User: The target is the Stage 0 sporulation protein A homolog from Eubacteriales.

Target sequence: MIYQIGICDDENSTCSELESIIMDYFKIAGLNVQLNVWNCAEDFMRDIPAKVDVDILFLDIEMPDYNGIYVGEYIRNDINNDNMHIIYVSSKTNYAMELFKIHPYDFIIKPIDKEKVIKNVSKLLELDEQDNRFFVYEYNRIKNKIHYGDIVYFESDRKHIKIICSDGTEKMFVGKLKELIDKLPFSYAMAAQSFVINIRHVKICKKNSCIMDNGTCINIGRKYKDAFNIKMIEYNKHGGNG

Starting minibinder: MKPSEKMTVLEYYREFPWEFNFLEKLLENIPSDEEAREFVEEFFEYYFPDIDEEIKEELTEIFLERRRKR

The predicted pose of the binder on its target:
């Protein structure tokens, strides 16, 4: 597994400092990283649509060509990438009002705090590690496995549970949702008697329903609402975006 | 962040508190309570310009208390 981390900052000293912290962290953790550095917004925006996949981006706000707010809007609106985790870096907080619509993971005020950089990276890697674990099930005496990150939701259908996958496929096994939920990672929540959803795949959360990123609308039962909201809070605290 | 015309900003916060996570993360970067208060008030003026002043004050205190506990 090679993690893709980007740095987009016009200050070479900031780029070097971040690069050193990140490379040292991955070396100590025994993990592989590919680190890409852009010293201007234009080069970053040219590269990203077709050539480079970035999981975590450290993004400076104060750049002379295009500011980081513009770059963030480009990522979210022009290339429609809601999965990239954006960590803004700035010497000032007064830019922050325009950032809320970009849904960044975090904001780091300069000078760079090594511990905050490590905390952000480690929490995001923890989420990725959970998504890469396998849900293992048996159907017709055949053992199967699916990455937890690839499951949009589970749906009860009489004595069977359907697994709705992000690639559009459906799988099934014999089971009960109440027994299943206790074995699932924290990103999974009961939404209704017949639905357990993966919060990673929630696109829009409304008062009494969620729209999943595959387009399915799932109603949140009144009985399940309080526990569901606790799970949403927990997931978002770990750096997931609901 | 768009509460409905029938939902106050306070009701919106109570229903979708995770929508304010980034605000709380920004507040962690602000060293003084006075500056943090000014930032929260600016946030509400920017995103919720029609907010009732009593609700704005109540929410501001909620976010400042949560900041102090972190």
């Amino acid at each position: 597994m090679i993690y893709q981390i980007g740095i987009c900052d016009d200050e070479n000293s900031t780029c070097s400092e971040l690069e050193s912290i990140i490379m040292d962290y991955f070396k100590i953790a025994g993990l592989n990283v590919q680190l890409n550095v852009w010293n201007c917004a234009e080069d970053f925006m040219r590269d990203i649509p077709a050539k480079v996949d970035v999981d975590i981006l450290f993004l400076d706000i104060e750049m002379p060509d295009y500011n980081g707010i513009y770059v963030g809007e480009y990522i979210r609106n022009d290339i429609n990438n809601d999965n990239m985790h954006i960590i803004y870096v700035s010497s000032k907080t007064n830019y922050a009002m325009e950032l809320f619509k970009i849904h960044p993971y975090d904001f780091i005020i300069k000078p760079i705090d090594k511990e905050k950089v490590i905390k952000n990276v480690s929490k995001l890697l923890e989420l990725d590690e959970q998504d890469n674990r396998f849900f293992v099930y048996e159907y017709n005496r055949i053992k199967n496995k699916i990455h937890y990150g690839d499951i949009v939701y589970f749906e009860s259908d009489r004595k069977h549970i359907k697994i709705i996958c992000s690639d559009g496929t459906e799988k099934m096994f014999v089971g009960k949702l109440k027994e299943l939920i206790d074995k699932l990672p924290f990103s999974y929540a009961m939404a209704a008697q017949s639905f357990v959803i993966n919060i990673r795949h929630v696109k829009i959360c409304k008062k009494n329903s969620c729209i999943m990123d595959n387009g399915t609308c799932i109603n949140i039962g009144r009985k399940y609402k309080d526990a569901f909201n606790i799970k949403m809070i927990e997931y978002n605290k770990h750096g997931g975006n609901g | 962040m768009k509460p409905s015309e029938k939902m106050t900003v306070l009701e919106y916060y109570r229903e979708f508190p995770w929508e304010f996570n980034f605000l709380e993360k920004l507040l962690e970067n602000i060293p003084s309570d006075e500056e943090a208060r000014e930032f929260v008030e600016e946030f509400f003026e920017y995103y919720f310009p029609d907010i009732d002043e009593e609700i704005k004050e109540e929410l501001t205190e909620i976010f400042l208390e949560r900041r102090r506990k972190r």

Every structure and outcome here is a computed prediction, with no experimental measurement behind it.

What happens with Glu15→Ala and Tyr47→Trp in the binder?

Expert: Glu15 touches target Lys207 and forms a salt bridge with Lys225; Tyr47 contacts target Met97 and Phe100 and hydrogen-bonds to Met97's backbone. The mutant is computed to be neutral, so the starting design remains the incumbent, the best so far. The pose shifts and Ala15 loses contact, while Trp47 keeps the hydrogen bond and meets target Phe100 and Lys101. Gains and losses may cancel.

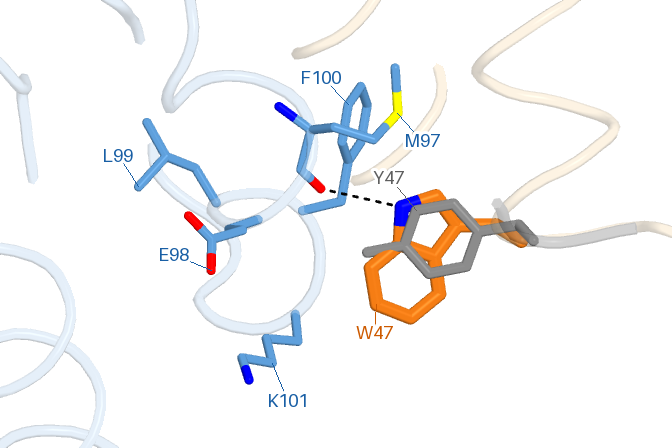
Tyr47→Trp near target Met97, Phe100 and Lys101, with the old side chain gray, the new one orange and target residues blue. In every panel, a dashed line is a polar contact in that particular model; some don't hold up in repeat predictions, and the text doesn't count them.

User: What about Phe39→Asn?

Expert: Phe39, in the binder's third helix, rests against target Ala96 and Met97. The substitution is computed to be unfavorable. No reliable pose emerges, probably because a small polar amide covers this nonpolar surface poorly.

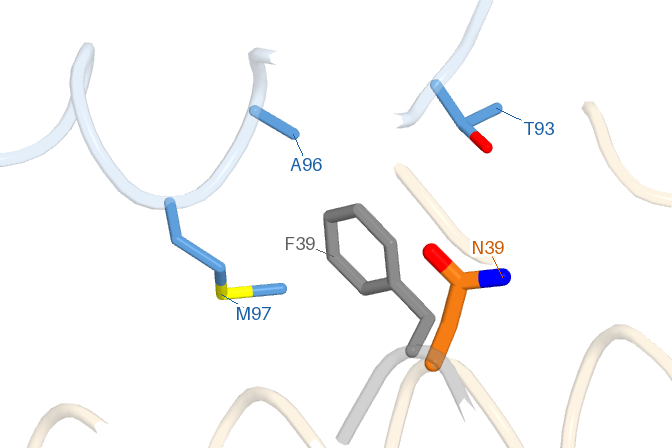
Phe39→Asn beside target Thr93, Ala96 and Met97.

User: And Trp18→Arg?

Expert: Trp18, in the second helix, lies against target Cys205, Asn229, Met232, Ile233 and Asn236. Replacing it is computed to be strongly favorable, making this mutant the incumbent. The binder repositions, and both Arg18 and Glu19 hydrogen-bond to target His103, while Glu15 gives up its salt bridge. The tryptophan, despite its many contacts, may have held the binder in a poorer orientation.

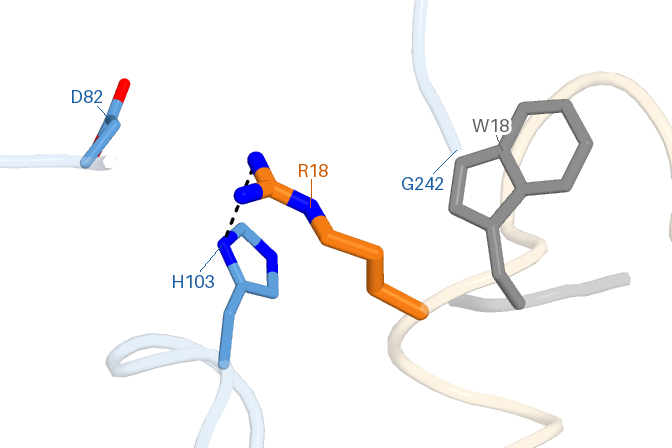
Trp18→Arg near target Asp82 and His103, with the old binder overlaid on the new pose.

User: How do Glu42→Phe and Phe43→Tyr fare together?

Expert: Both original residues touch target Met97, and Phe43 also meets Phe100. The pair is computed to be strongly unfavorable, with no dependable pose. A bulky ring at 42 could crowd the site, or the hydroxyl at 43 could be buried without a partner.

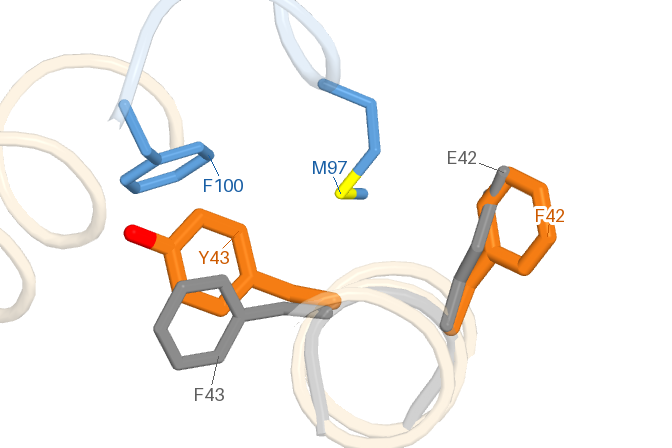
Glu42→Phe and Phe43→Tyr by target Met97 and Phe100, with the mutant overlaid on the incumbent's pose.

User: Next, Glu19→Asp, Phe22→Met and Leu23→Phe?

Expert: Glu19 hydrogen-bonds to target His103, and all three touch target Phe100. Phe22 also contacts target Leu99, Pro104, Asp106 and Phe107. This combination is computed to be highly unfavorable. The binder cannot be placed confidently. Losing the central ring is a plausible cause, though a shorter acid or a bulkier residue 23 could contribute.

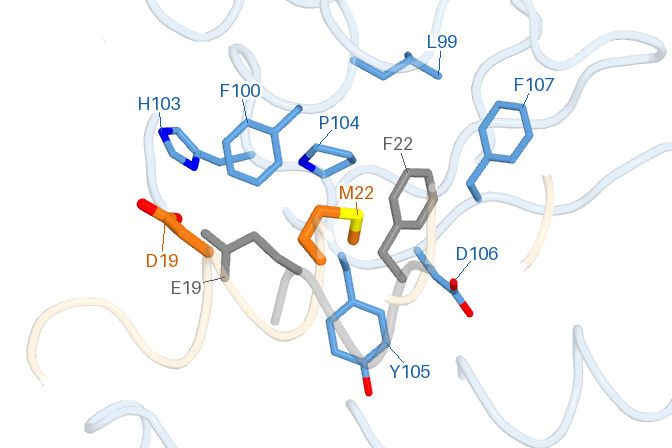
Glu19→Asp and Phe22→Met around target Phe100, His103 and Phe107.

User: What do Leu26→Val and Tyr46→Arg do?

Expert: Leu26 contacts target Ala96, Phe100 and Phe107, and Tyr46 lies on target Met97. Together the substitutions are computed to be favorable, and both join the incumbent. Val26 keeps only Ala96, but Arg46 retains Met97 and adds a salt bridge to target Glu98. Binder Glu28 also pairs with target Lys116. These charge pairs may explain the gain, though neither substitution is tested alone.

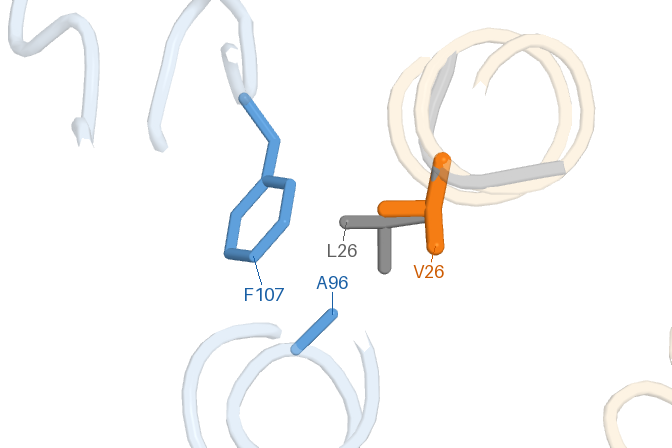
Leu26→Val near target Ala96 and Phe107, with the old binder superimposed on the new pose.

User: How about Glu19→Gln, Phe22→Leu and Lys25→Met?

Expert: Glu19 hydrogen-bonds to target His103, Phe22 fills the patch around target Phe100, and Lys25 touches target Asp106 and bonds to Tyr105's backbone. The result is computed to be strongly unfavorable. Gln19 only grazes the target, Leu22 misses Asp106 and Phe107, and Met25 loses the hydrogen bond. Polar links from binder Arg18, Glu28 and Asn29 also vanish, suggesting that much of the second helix loosens.

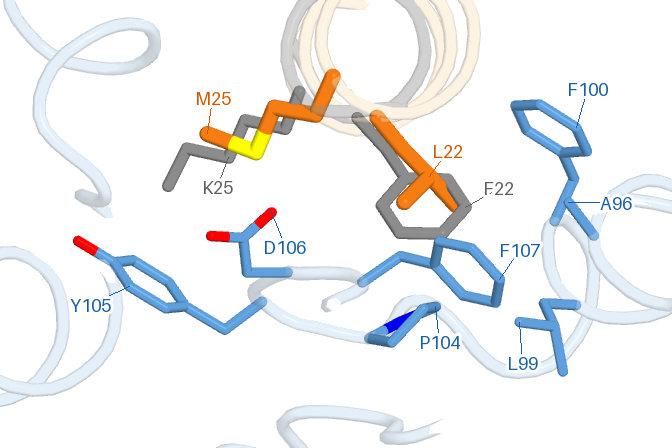
Phe22→Leu and Lys25→Met facing target Phe100, Asp106 and Phe107.

User: And Leu10→Tyr, Leu23→Ile and Ile30→Tyr?

Expert: Leu10 brushes target Asn229 and Ile233, Leu23 touches target Phe100, and Ile30 has no lasting contact. The three are computed to be markedly unfavorable. Yet Tyr10 meets target Ile233, Ile23 keeps Phe100, and Tyr30 reaches target Thr93. The contacts do not explain the loss.

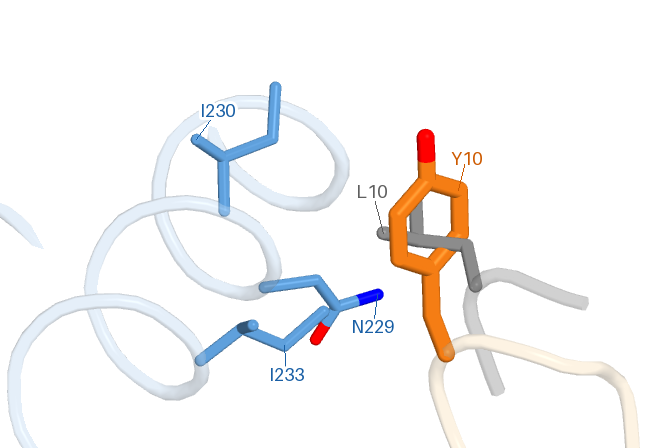
Leu10→Tyr beside target Asn229, Ile230 and Ile233.

User: What comes of Arg14→Glu, Lys25→Tyr and Ile30→Val?

Expert: Arg14, in the first helix, touches target Cys205 and hydrogen-bonds to Asn229. Lys25 lies by target Tyr105 and Asp106, while Ile30 makes no stable contact. This mutant is computed to be unfavorable. Glu14 disengages, Val30 stays free, and Tyr25 rests on Tyr105 and Asp106 without the backbone bond. Losing contact at 14, or positive charge beside Asp106, could be responsible.

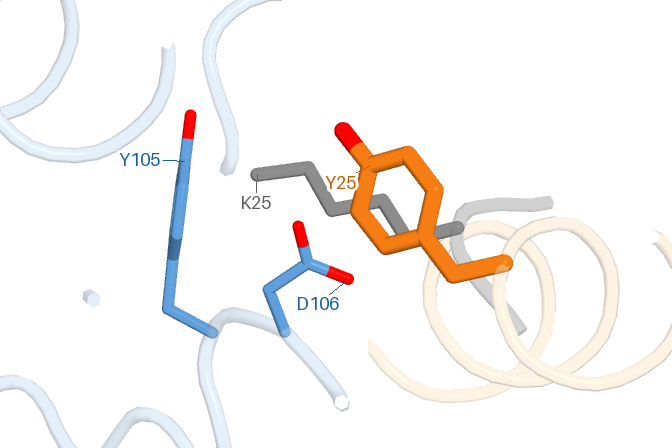
Lys25→Tyr next to target Tyr105 and Asp106.

User: What about Arg14→Ser, Leu23→Asn and Tyr47→His?

Expert: Arg14 bonds to target Asn229, Leu23 touches target Phe100, and Tyr47 contacts both Phe100 and the backbone of target Met97. The set is computed to be strongly unfavorable. Ser14 still bonds to Asn229, and the first helix gains contacts, but His47 loses Met97. Asn23 and His47 both place more polar groups against Phe100, which likely suits that ring poorly.

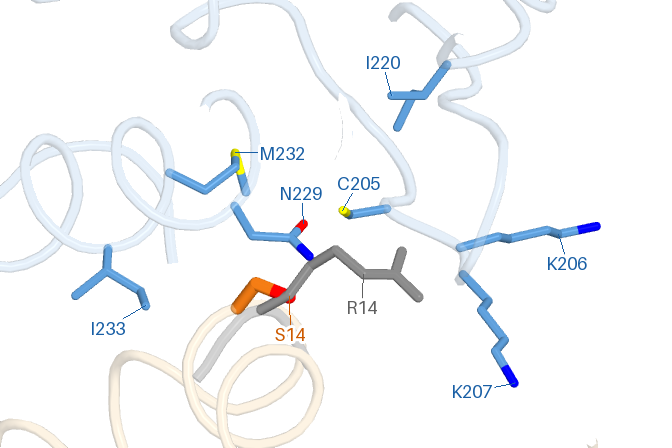
Arg14→Ser near target Cys205, Asn229 and Ile233.

User: And Arg14→Ala, Lys25→Arg and Glu42→Gly?

Expert: Arg14 contacts target Cys205 and Asn229, Lys25 target Tyr105 and Asp106, and Glu42 target Met97. The trio is computed to be favorable and enters the incumbent. Ala14 sits against target Asn229 and Ile233, Arg25 stays on Asp106 without the backbone bond, and Gly42 hardly reaches Met97. Binder Lys6 and Glu11 now engage target Lys207. A small nonpolar residue 14 may let the first helix settle closer, but no substitution can be credited individually.

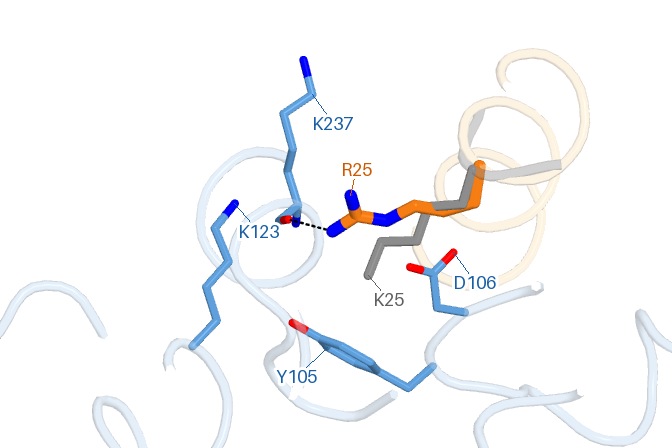
Lys25→Arg beside target Tyr105 and Asp106.

User: How do Lys6→Glu and Glu15→Pro compare?

Expert: Lys6 makes a backbone hydrogen bond to target Lys207, and Glu15 now rests on target Cys205 and Lys206. The pair is computed to be unfavorable. Glu6 loses contact, Pro15 only skims Cys205, and binder Glu11 and Ala14 each lose a contact. Proline lacks a backbone NH and may distort the first helix.

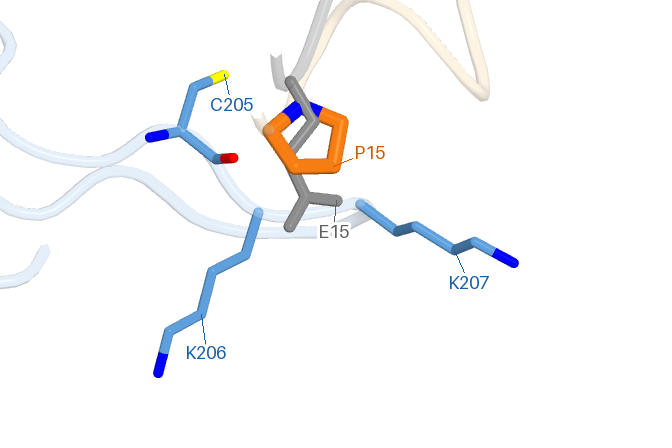
Glu15→Pro by target Cys205, Lys206 and Lys207.

User: What happens with Glu11→Arg and Glu24→Met?

Expert: Glu11 lies against target Lys207, whereas Glu24 just brushes target Lys237. Changing both is computed to be unfavorable. Arg11 scarcely meets Lys207, Met24 has no stable contact, and binder Lys6 loses its hydrogen bond. Removing two acids near lysines, and making one positive, probably worsens the charge match.

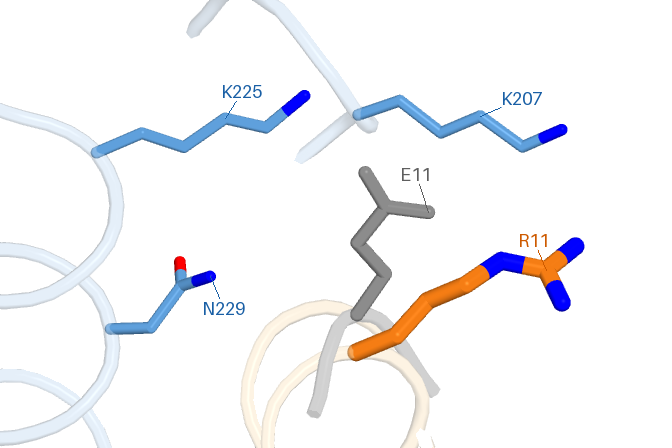
Glu11→Arg near target Lys207, Lys225 and Asn229.

User: And Phe22→Val alone?

Expert: Phe22 spans target Leu99, Phe100, Pro104, Asp106 and Phe107. This single substitution is computed to be strongly unfavorable. Val22 reaches only Phe100 and Pro104, and binder Asn29 loses its bond to Phe107's backbone. The site appears to need a large ring, consistent with the methionine and leucine mutants.

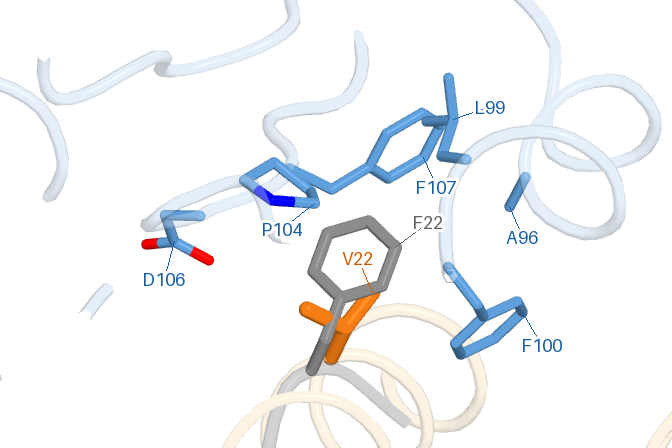
Phe22→Val among target Leu99, Phe100, Pro104 and Phe107.

User: What about Glu15→Asp and Arg46→Tyr?

Expert: Glu15 contacts target Cys205 and Lys206; Arg46 touches target Met97 and pairs with Glu98. The mutant is computed to be highly unfavorable. Asp15 makes only glancing contact, and Tyr46 makes none that lasts. Shortening residue 15 and removing the salt bridge could both matter.

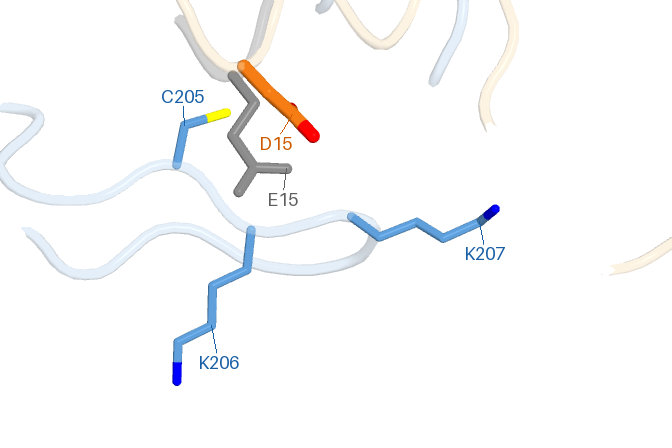
Glu15→Asp beside target Cys205, Lys206 and Lys207.

User: How do Met7→Glu and Glu15→Gln fare?

Expert: Met7 grazes target Lys207, and Glu15 lies on target Cys205 and Lys206. The change is computed to be essentially neutral, so the incumbent stays. Glu7 remains peripheral, and Gln15 keeps both contacts and adds Lys207, suggesting that position 15 need not be charged. Binder Lys6 loses its hydrogen bond, so that bond seems dispensable.

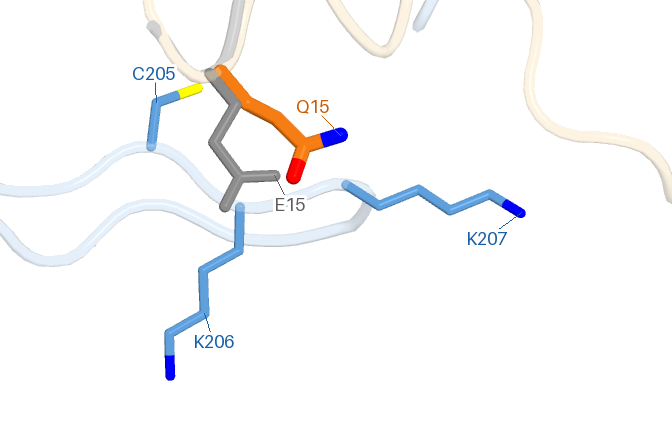
Glu15→Gln against target Cys205, Lys206 and Lys207.

User: And Lys6→Met, Val26→Lys and Phe39→Tyr?

Expert: Lys6 bonds to target Lys207, Val26 now touches target Ala96 and Phe107, and Phe39 covers target Ala96, Met97 and Phe100. These substitutions are computed to be strongly unfavorable. No trustworthy pose results. Pushing a charge and a hydroxyl into the nonpolar patch is a likely cause, though their effects cannot be separated.

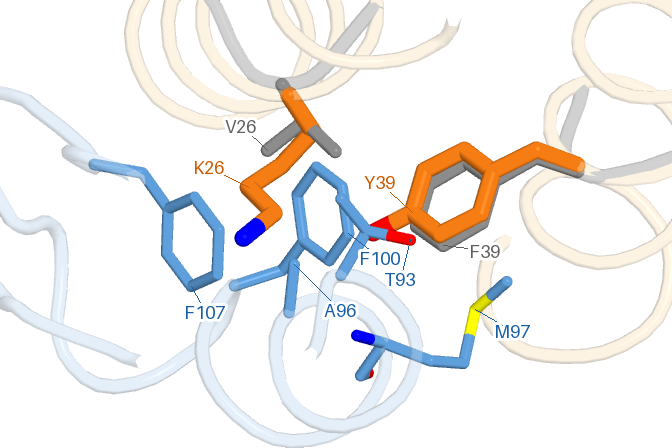
Val26→Lys and Phe39→Tyr near target Ala96, Met97 and Phe107, with the mutant overlaid on the incumbent's pose.

User: Which design is best overall?

Expert: The incumbent carrying Arg14→Ala, Trp18→Arg, Lys25→Arg, Leu26→Val, Glu42→Gly and Tyr46→Arg is computed to be far more favorable than the start, with a confidently predicted interface.

Final sequence: MKPSEKMTVLEYYAEFPREFNFLERVLENIPSDEEAREFVEGFFERYFPDIDEEIKEELTEIFLERRRKR

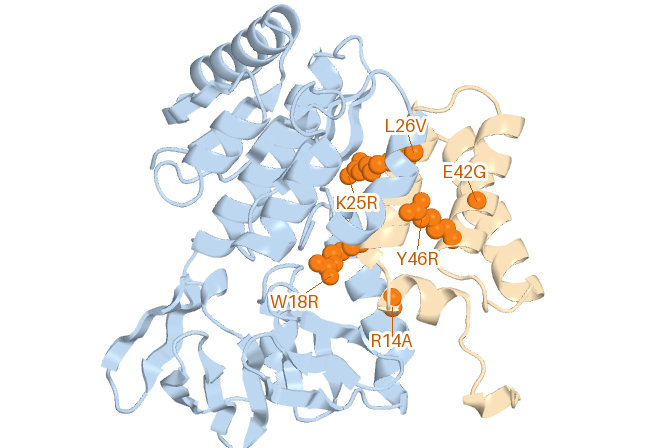
The final complex, with the target pale blue, the binder pale orange and substituted side chains as orange spheres.

User: What does this target want from a binder?

Expert: The predictions favor nonpolar cover for target Ala96, Met97, Phe100 and Phe107. Binder Phe22 and Phe39 have the clearest support, since each is replaced alone at a cost. Leu23, Val26, Phe43 and Tyr47 complete that surface.

Around it, they favor polar partners: binder Arg18 and Glu19 for target His103, Arg46 for target Glu98, Glu28 for target Lys116, a positive residue 25 beside target Asp106, and Asn29 for the backbone of target Phe107. In the binder's first helix, they favor Ala14 against target Ile233, an acid at 11 near target Lys207, and glutamate or glutamine at 15. Apart from Arg18, these preferences rest on combined substitutions or contacts alone.

The predictions argue against tryptophan at 18, smaller residues at 22, proline or aspartate at 15, and added polar groups in the nonpolar core. Extra contacts alone do not ensure a better predicted design.